The binder covers a mixed surface on its target, a DUF192 domain-containing protein from Spirochaetota. Strands rich in aromatic side chains lie beside a largely polar helical stretch, and loops with several charged residues complete the site.

Target sequence: MALSCSAQSANKDDPNKPNPTLKTLTLAAGDVKVEAEVAATELERNRGLMFRKTLKDGKGMLFVFEADQKVAFWMKNTSLPLSLAYISSDGRILQILDLQPFSEQSRPSERSVRYALEVPQGWFSRVGLKVGDTFEIPALK

Starting minibinder, 76 residues: MAIIAGFEEYEGEMSKEEARRRVREAVRRVKREGLLKFFDDAEEFFRQLLQAAKHYIRSVLSEEEVREVFDEALGE

The two are predicted to dock like this:
């Protein structure tokens, strides 16, 4: 039995609940645009897209780190098939990885990154983006 | 989702002392930032930390040495 009210009641600190809807930014790479929720705090980044049930083409989550650093991602509690781009501070795509639902395999960045972008799996290929392409990432307010 | 972050670039050959410091600080940050709750138990946390340490620290420490620092820092 699904209880419709359970999704909101303890969202802030409960690791078994999805992030609330986060502030979004629109990122652009040439004519390609993606509207991404911004995960900027440690808690937001560690929860990510866990327990989210849908993510459509043109939507994503942008992980913002306080400094350039090496990071690792996993897909614990994440049912959505995703692709991940590791992105430098100037917006350049450094790596693109396909992430398998529920995989707890660590997927490290090979270089220091300032951002990571999760989107529906295969989206980068579908829109013609590849390693070396550059996102324009608006300043966060 | 970001599991473990904050391993800074390190130039040159890393000493065991520096590698231990990095493992210790990684455990302390996870505790300080309230991130322990994203792991099912201490063993899951250790496994993920060990993977990160092997990748970024170039296996300067053995698994046993990582475990020793991990257990010490987690119990603080």
């Amino acid at each position: 039995m699904a209880l419709s009210c359970s999704a909101q009641s303890a969202n802030k600190d409960d690791p078994n609940k999805p992030n609330p809807t986060l502030k979004t930014l629109t990122l652009a790479a040439g004519d390609v645009k993606v509207e991404a929720e911004v995960a900027a705090t440690e808690l937001e980044r560690n929860r990510g897209l866990m327990f989210r049930k849908t993510l459509k083409d043109g939507k994503g989550m942008l992980f913002v780190f306080e400094a350039d650093q090496k990071v690792a991602f996993w897909m614990k509690n994440t049912s959505l098939p995703l692709s991940l781009a590791y992105i430098s501070s100037d917006g350049r795509i450094l790596q693109i990885l396909d992430l398998q639902p529920f995989s707890e395999q660590s997927r490290p960045s090979e270089r220091s990154v300032r951002y990571a972008l999760e989107v529906p799996q295969g989206w980068f290929s579908r829109v013609g983006l590849k390693v070396g392409d550059t996102f324009e990432i608006p300043a966060l307010k | 989702m970001a599991i473990i972050a904050g391993f800074e670039e390190y130039e040159g050959e890393m000493s065991k002392e520096e590698a231990r410091r990095r493992v210790r600080e990684a455990v302390r940050r996870v505790k300080r930032e309230g991130l322990l709750k994203f792991f099912d138990d201490a063993e899951e946390f250790f496994r993920q930390l060990l993977q990160a340490a092997k990748h970024y620290i170039r296996s300067v420490l053995s698994e046993e040495e990582v475990r020793e620092v991990f257990d010490e820092a987690l119990g603080e």

Every structure here, and every gain, loss or lack of change, is a computational estimate rather than a measurement. Each mutant is made from the baseline, the best design so far, and compared with it. Swaps are always in the binder, and target residues are identified as such.

## Mutant 1: position 40

Swapping Asp40 to Tyr ranks worse than the starting design. Neither sequence can be placed reliably on the target, so no contacts explain the effect of an aromatic ring at this loop position.

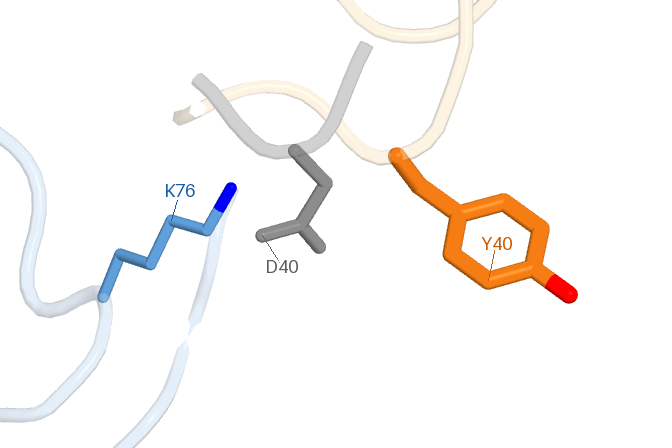
Asp40 to Tyr near target Lys76, with the old side chain in gray, the new one in orange and the target in blue. These views use one predicted model apiece and draw its polar contacts as dashes; the description keeps to bonds found in a majority of the models.

## Mutant 2: position 40

Asp40 to Leu also ranks worse. Trading the charge for an aliphatic side chain leaves the binding mode unresolved, and the starting design remains the baseline.

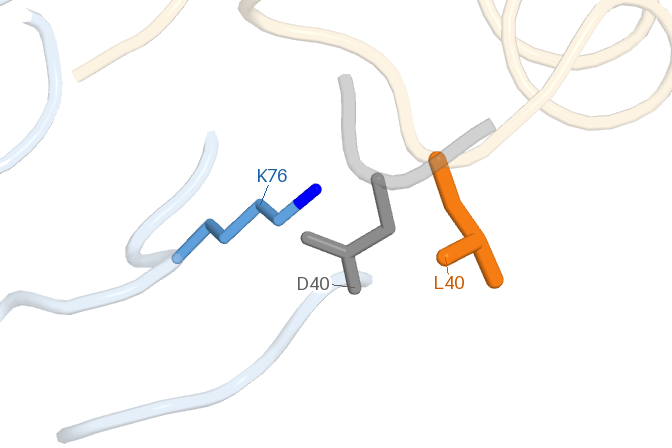
Asp40 to Leu beside target Lys76.

## Mutant 3: positions 37 and 56

With Lys37 to Met and Tyr56 to Phe, the design is predicted to bind better, and both swaps are kept. A credible complex now emerges. Met37, in a loop, lies against target Lys12, Asp13 and Pro15, while Phe56, on the second helix, meets target Lys70, Val71 and Pro108. Shedding a charge and a hydroxyl may ease packing against the nonpolar parts of these patches, but neither swap can be credited alone.

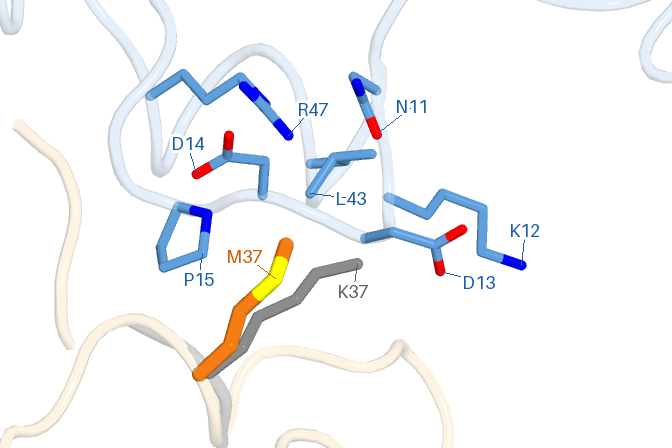
Lys37 to Met with target Asn11 through Pro15, Leu43 and Arg47.

## Mutant 4: positions 39 and 55

Combining Phe39 to Leu with His55 to Arg ranks far worse. In the baseline, Phe39 rests on target Trp74 and His55 on target Pro108, whereas the mutant has no dependable placement. Losing either ring could be responsible.

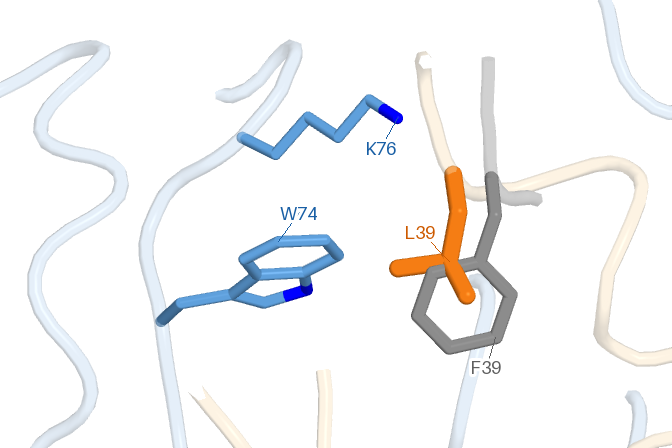
Phe39 to Leu near target Trp74 and Lys76.

## Mutant 5: position 59

Ser59 to Gly ranks far better and joins the baseline. Neither residue makes a lasting contact with the target, although elsewhere Ala5 now touches target Val71. The local contacts do not explain so large a gain. Glycine may allow a more favorable backbone shape in this loop.

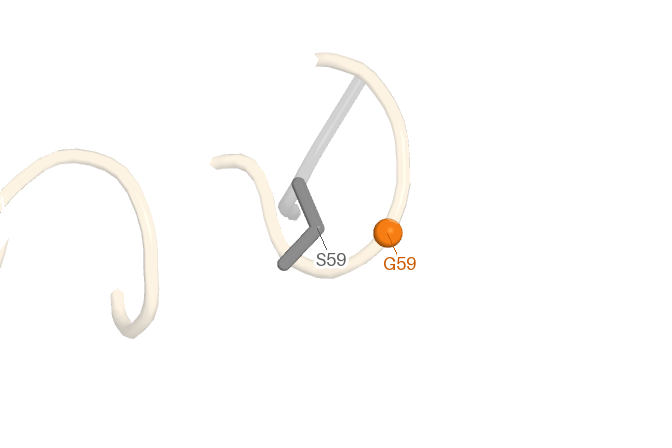
Ser59 to Gly, with no target residue near enough to show.

## Mutant 6: position 39

Phe39 to Glu is predicted to bind far worse. The baseline's ring lies against target Trp74, and with a carboxylate in its place the binder's position becomes uncertain. This single swap suggests that the packing against the tryptophan matters.

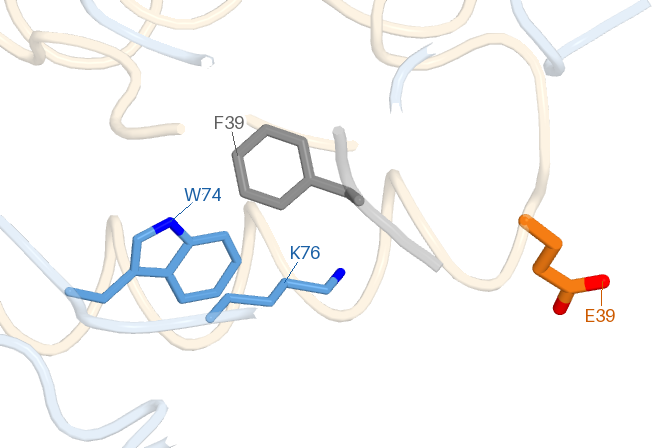
Phe39 to Glu, overlaid on the earlier design's pose, with target Trp74 and Lys76.

## Mutant 7: position 29

On swapping Arg29 to His, the modelled interface deteriorates. Arg29, on the first helix, forms salt bridges with target Glu42 and Glu66, despite the like charge of target Arg45 nearby. Histidine touches and hydrogen bonds to target Glu42 but forms neither bridge. Ala5 also leaves target Val71, and Leu35 leaves target Leu43. Arginine's reach and charge probably suit these acids better.

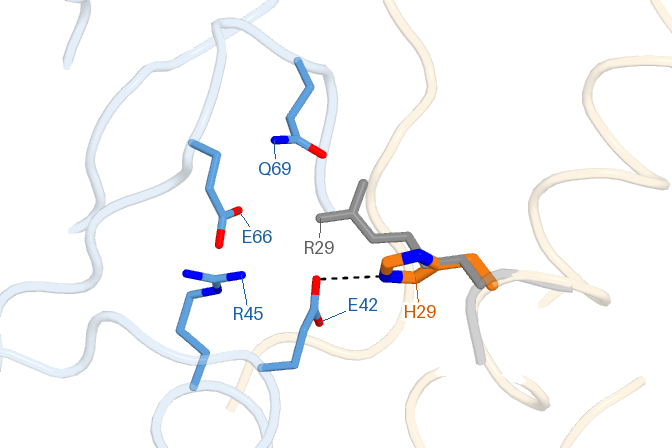
Arg29 to His among target Glu42, Arg45, Glu66 and Gln69.

## Mutant 8: position 38

The Phe38 to Trp mutant ranks far worse. From its loop, Phe38 nestles among target Pro15, Leu43, Asn46 and Arg47, while its backbone hydrogen bonds to target Lys76. Tryptophan yields no trustworthy complex, perhaps because its larger ring does not fit this space.

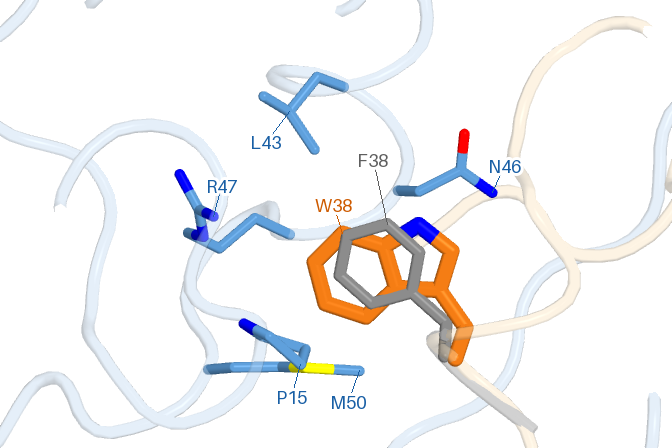
Phe38 to Trp with target Pro15, Leu43, Asn46, Arg47 and Met50.

## Mutant 9: position 2

With Ala2 to Val, the modelled interface improves greatly, and the swap is carried forward. Ala2, in the binder's first strand, already pairs its backbone with that of target Arg45 and touches target Phe65 and Phe73. Valine keeps all this, adding packing against target Arg45 and a backbone hydrogen bond to target Asn46. Met37 also picks up target Asp14. A small branched side chain plausibly fills the aromatic recess better, and valine generally favors strands.

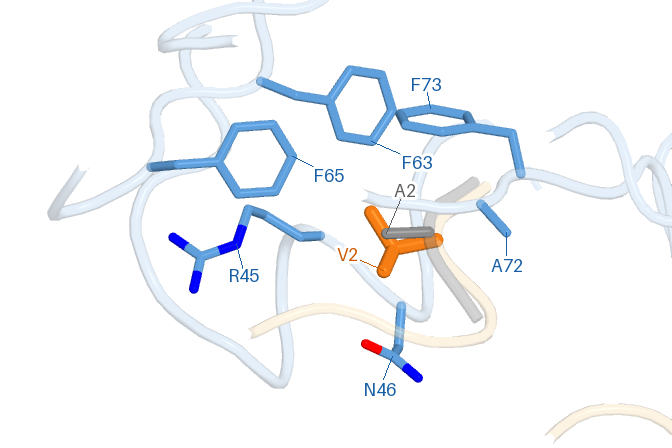
Ala2 to Val amid target Arg45, Asn46, Phe63, Phe65 and Phe73.

## Mutant 10: positions 5 and 8

Together, Ala5 to Thr and Glu8 to Asp rank far worse. Thr5 retains target Val71 and adds target Phe65, while either acid at position 8 only grazes the area around target Asp68 and Gln69. Met1, however, exchanges target Gly48, Leu49 and Thr78 for target Asn46 and Trp74. That shift may be the cost, though it cannot be assigned to either swap.

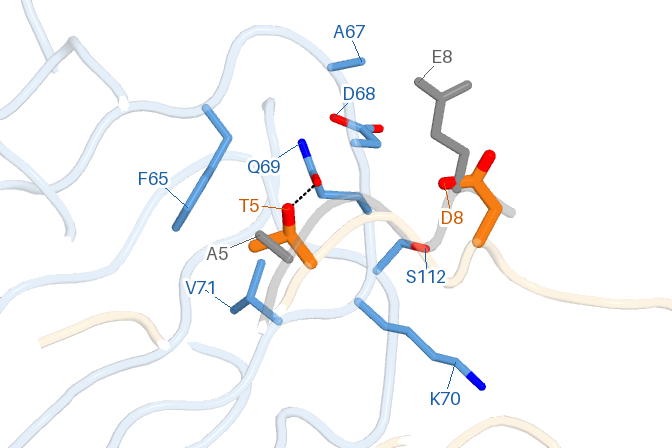
Ala5 to Thr and Glu8 to Asp with target Phe65, Ala67 through Val71, and Ser112.

## Mutant 11: positions 3 and 33

Ile3 to Phe plus Glu33 to Asn is predicted to bind far worse. Ile3 fits against target Ala72, Phe73, Trp74 and Ser106, but Phe3 keeps only the backbone pairing with target Ala72. Met1 also loses target Arg47, Gly48 and Leu49. Position 33 touches target Glu42 either way, so the strand is the likelier source of trouble, although the swaps are not separated.

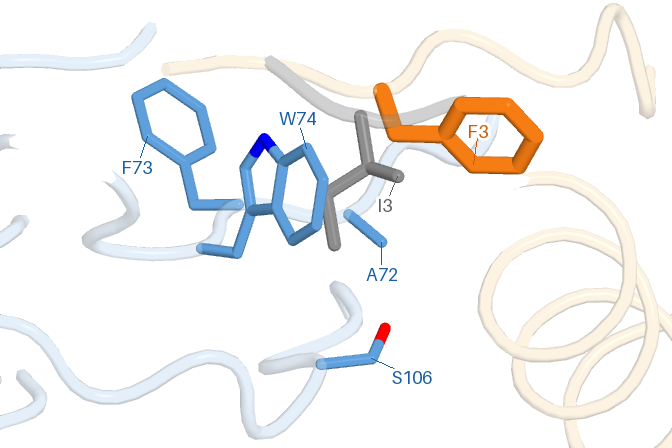
Ile3 to Phe beside target Ala72, Phe73, Trp74 and Ser106.

## Mutant 12: positions 1 and 40

After Met1 to Tyr and Asp40 to Gln, the modelled interface deteriorates sharply. Met1 sits among target Arg47 through Met50, Thr78 and Glu118. Tyrosine instead lies by target Arg45, Phe65 and Phe73, where Val2 normally sits, and Val2 moves to target Ala72 and Trp74, suggesting that the strand slips out of register. Gln40 merely brushes target Lys76, with which Asp40 forms a salt bridge. Either disruption could contribute.

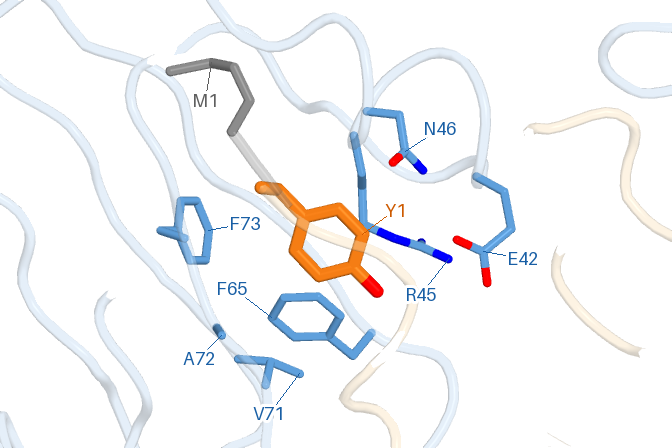
Met1 to Tyr with target Arg45, Asn46, Phe65, Val71 and Phe73.

## Mutant 13: position 4

Ile4 to Phe ranks worse. Both residues engage the target only through backbone pairing with its Ala72. The mutant even gains contacts elsewhere, including a salt bridge from Glu9 to target Lys70, so the contacts do not account for the decline.

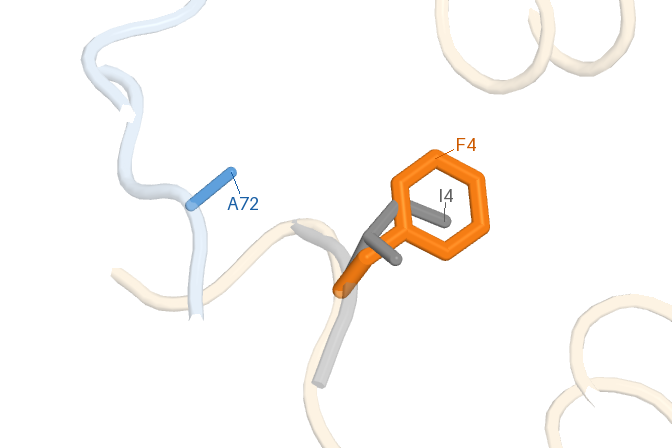
Ile4 to Phe next to target Ala72.

## Mutant 14: position 3

A design carrying Ile3 to Asn is predicted to bind far worse. Asparagine preserves the backbone pairing and still touches target Trp74, but gives up packing with target Ala72, Phe73 and Ser106. Met1 also stops packing against target Glu118. A polar amide seems a poor match for this largely nonpolar patch.

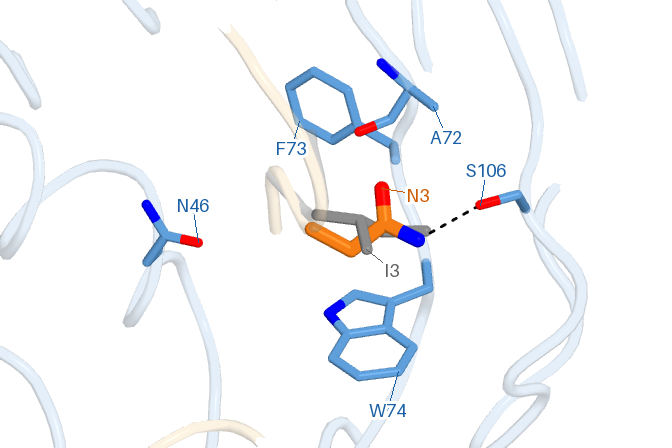
Ile3 to Asn with target Asn46, Ala72, Phe73, Trp74 and Ser106.

## Mutant 15: position 38

Phe38 to Leu ranks far worse. In this baseline the ring contacts target Met50 as well as target Pro15, Leu43, Asn46 and Arg47. With leucine the binder cannot be positioned convincingly, which suggests that hydrophobicity alone is insufficient here.

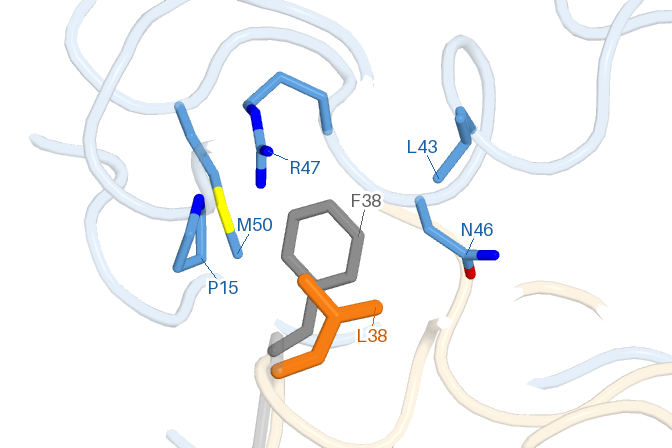
Phe38 to Leu among target Pro15, Leu43, Asn46, Arg47 and Met50.

## Mutant 16: position 38

With Phe38 to Val, the modelled interface deteriorates severely. The backbone bond to target Lys76 survives, but of the ring's packing partners valine reaches only target Asn46. Neighboring Met37 loses target Asp14 too. Valine is probably too short to fill the space.

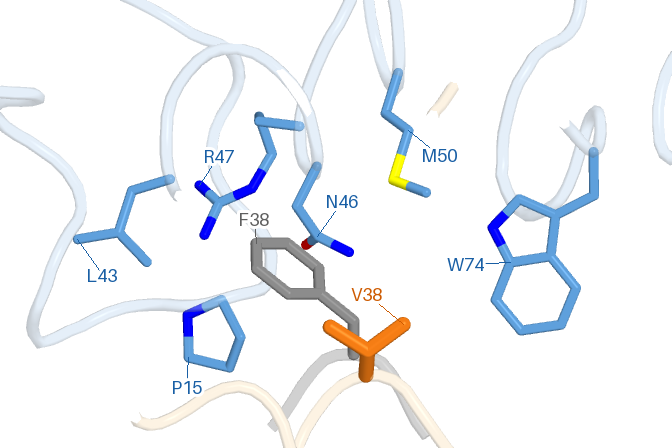
Phe38 to Val with target Pro15, Leu43, Asn46, Arg47, Met50 and Trp74.

## Mutant 17: position 2

Val2 to Ile is predicted to bind far worse. Isoleucine keeps valine's packing partners and also reaches target Phe63, but the backbone bond to target Asn46 disappears, as does the contact of Met37 with target Asp14. Given the alanine result, the recess appears selective for size, and the extra carbon may nudge the strand from its best position.

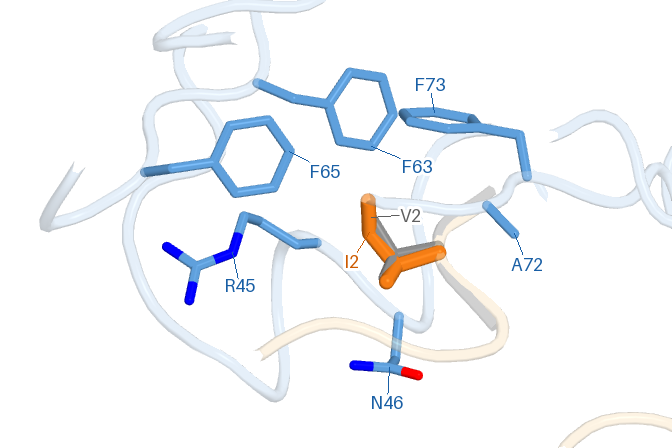
Val2 to Ile amid target Arg45, Asn46, Phe63, Phe65 and Phe73.

## Mutant 18: position 3

Swapping Ile3 to Trp ranks far worse. Backbone pairing persists, but packing shrinks to target Trp74 alone, and Met1 pulls away from target Gly48, Leu49 and Thr78. A new hydrogen bond from Gln51 to the backbone of target Ser106 does not compensate. Taken with phenylalanine and asparagine, this points to a need for both compact shape and nonpolar character.

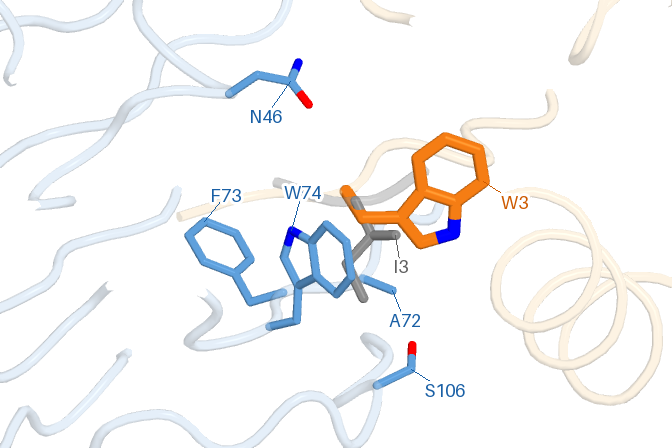
Ile3 to Trp beside target Asn46, Ala72, Phe73, Trp74 and Ser106.

## Mutant 19: positions 38 and 56

The pairing of Phe38 to His with Phe56 to Leu is predicted to bind far worse. It alters both the ring beside target Pro15 and Leu43 and the ring on target Lys70, Val71 and Pro108, and no reliable arrangement of the complex remains. Earlier swaps make position 38 a plausible cause, but the share of Leu56 is unknown.

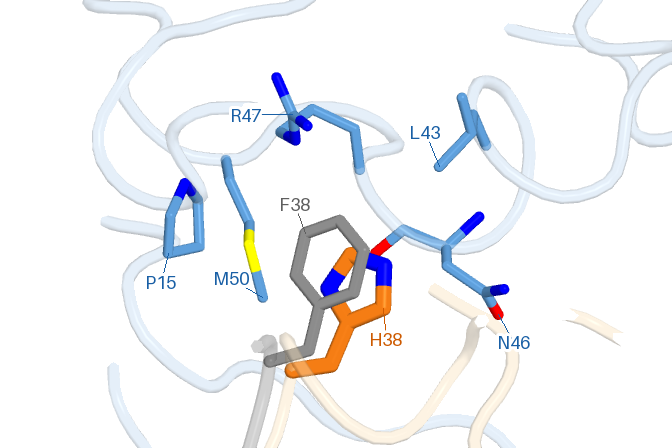
Phe38 to His with target Pro15, Leu43, Asn46, Arg47 and Met50.

## The final design

Mutant 9 is the best overall and ranks far better than the start, with a confidently predicted interface. It carries Ala2 to Val, Lys37 to Met, Tyr56 to Phe and Ser59 to Gly.

Final sequence: MVIIAGFEEYEGEMSKEEARRRVREAVRRVKREGLLMFFDDAEEFFRQLLQAAKHFIRGVLSEEEVREVFDEALGE

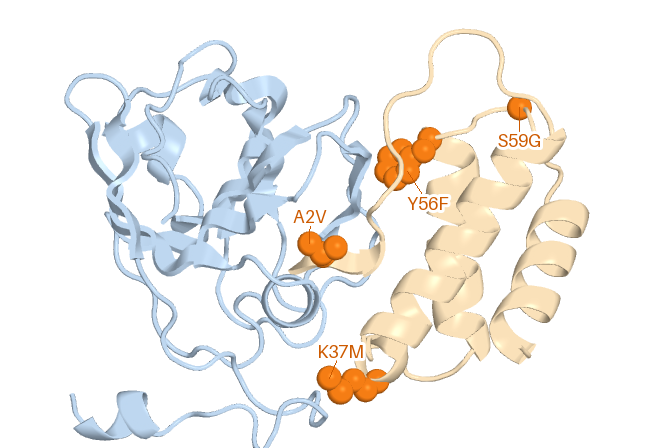
The whole final complex, with the target in pale blue, the binder in pale orange and side chains that differ from the start as orange spheres.

## What this target wants

The predictions favor an N-terminal strand whose backbone pairs with target Arg45, Ala72 and Trp74 and whose side chains are nonpolar and closely sized. Met1 reaches in by target Leu49 and Met50, Val2 fits against target Phe65 and Phe73, and Ile3 covers target Ala72 through Trp74. Valine outranks both alanine and isoleucine at position 2, and isoleucine outranks phenylalanine at position 4.

They also favor a hydrophobic loop, with Met37 by target Pro15, Phe38 against the target's helical stretch and Phe39 on target Trp74. Around this core, Arg29 and Asp40 offer opposite charges to target Glu42 and Lys76, and Phe56 rests on target Val71 and Pro108. Glycine is preferred to serine at position 59 despite having no steady partner on the target.

The swaps to avoid, on these predictions, put aromatic bulk in the strand, a polar side chain at position 3, an acid at position 39, histidine at position 29, or a larger or smaller residue in place of Phe38. Added contacts are a poor guide on their own, especially when they come with Met1 shifting out of place.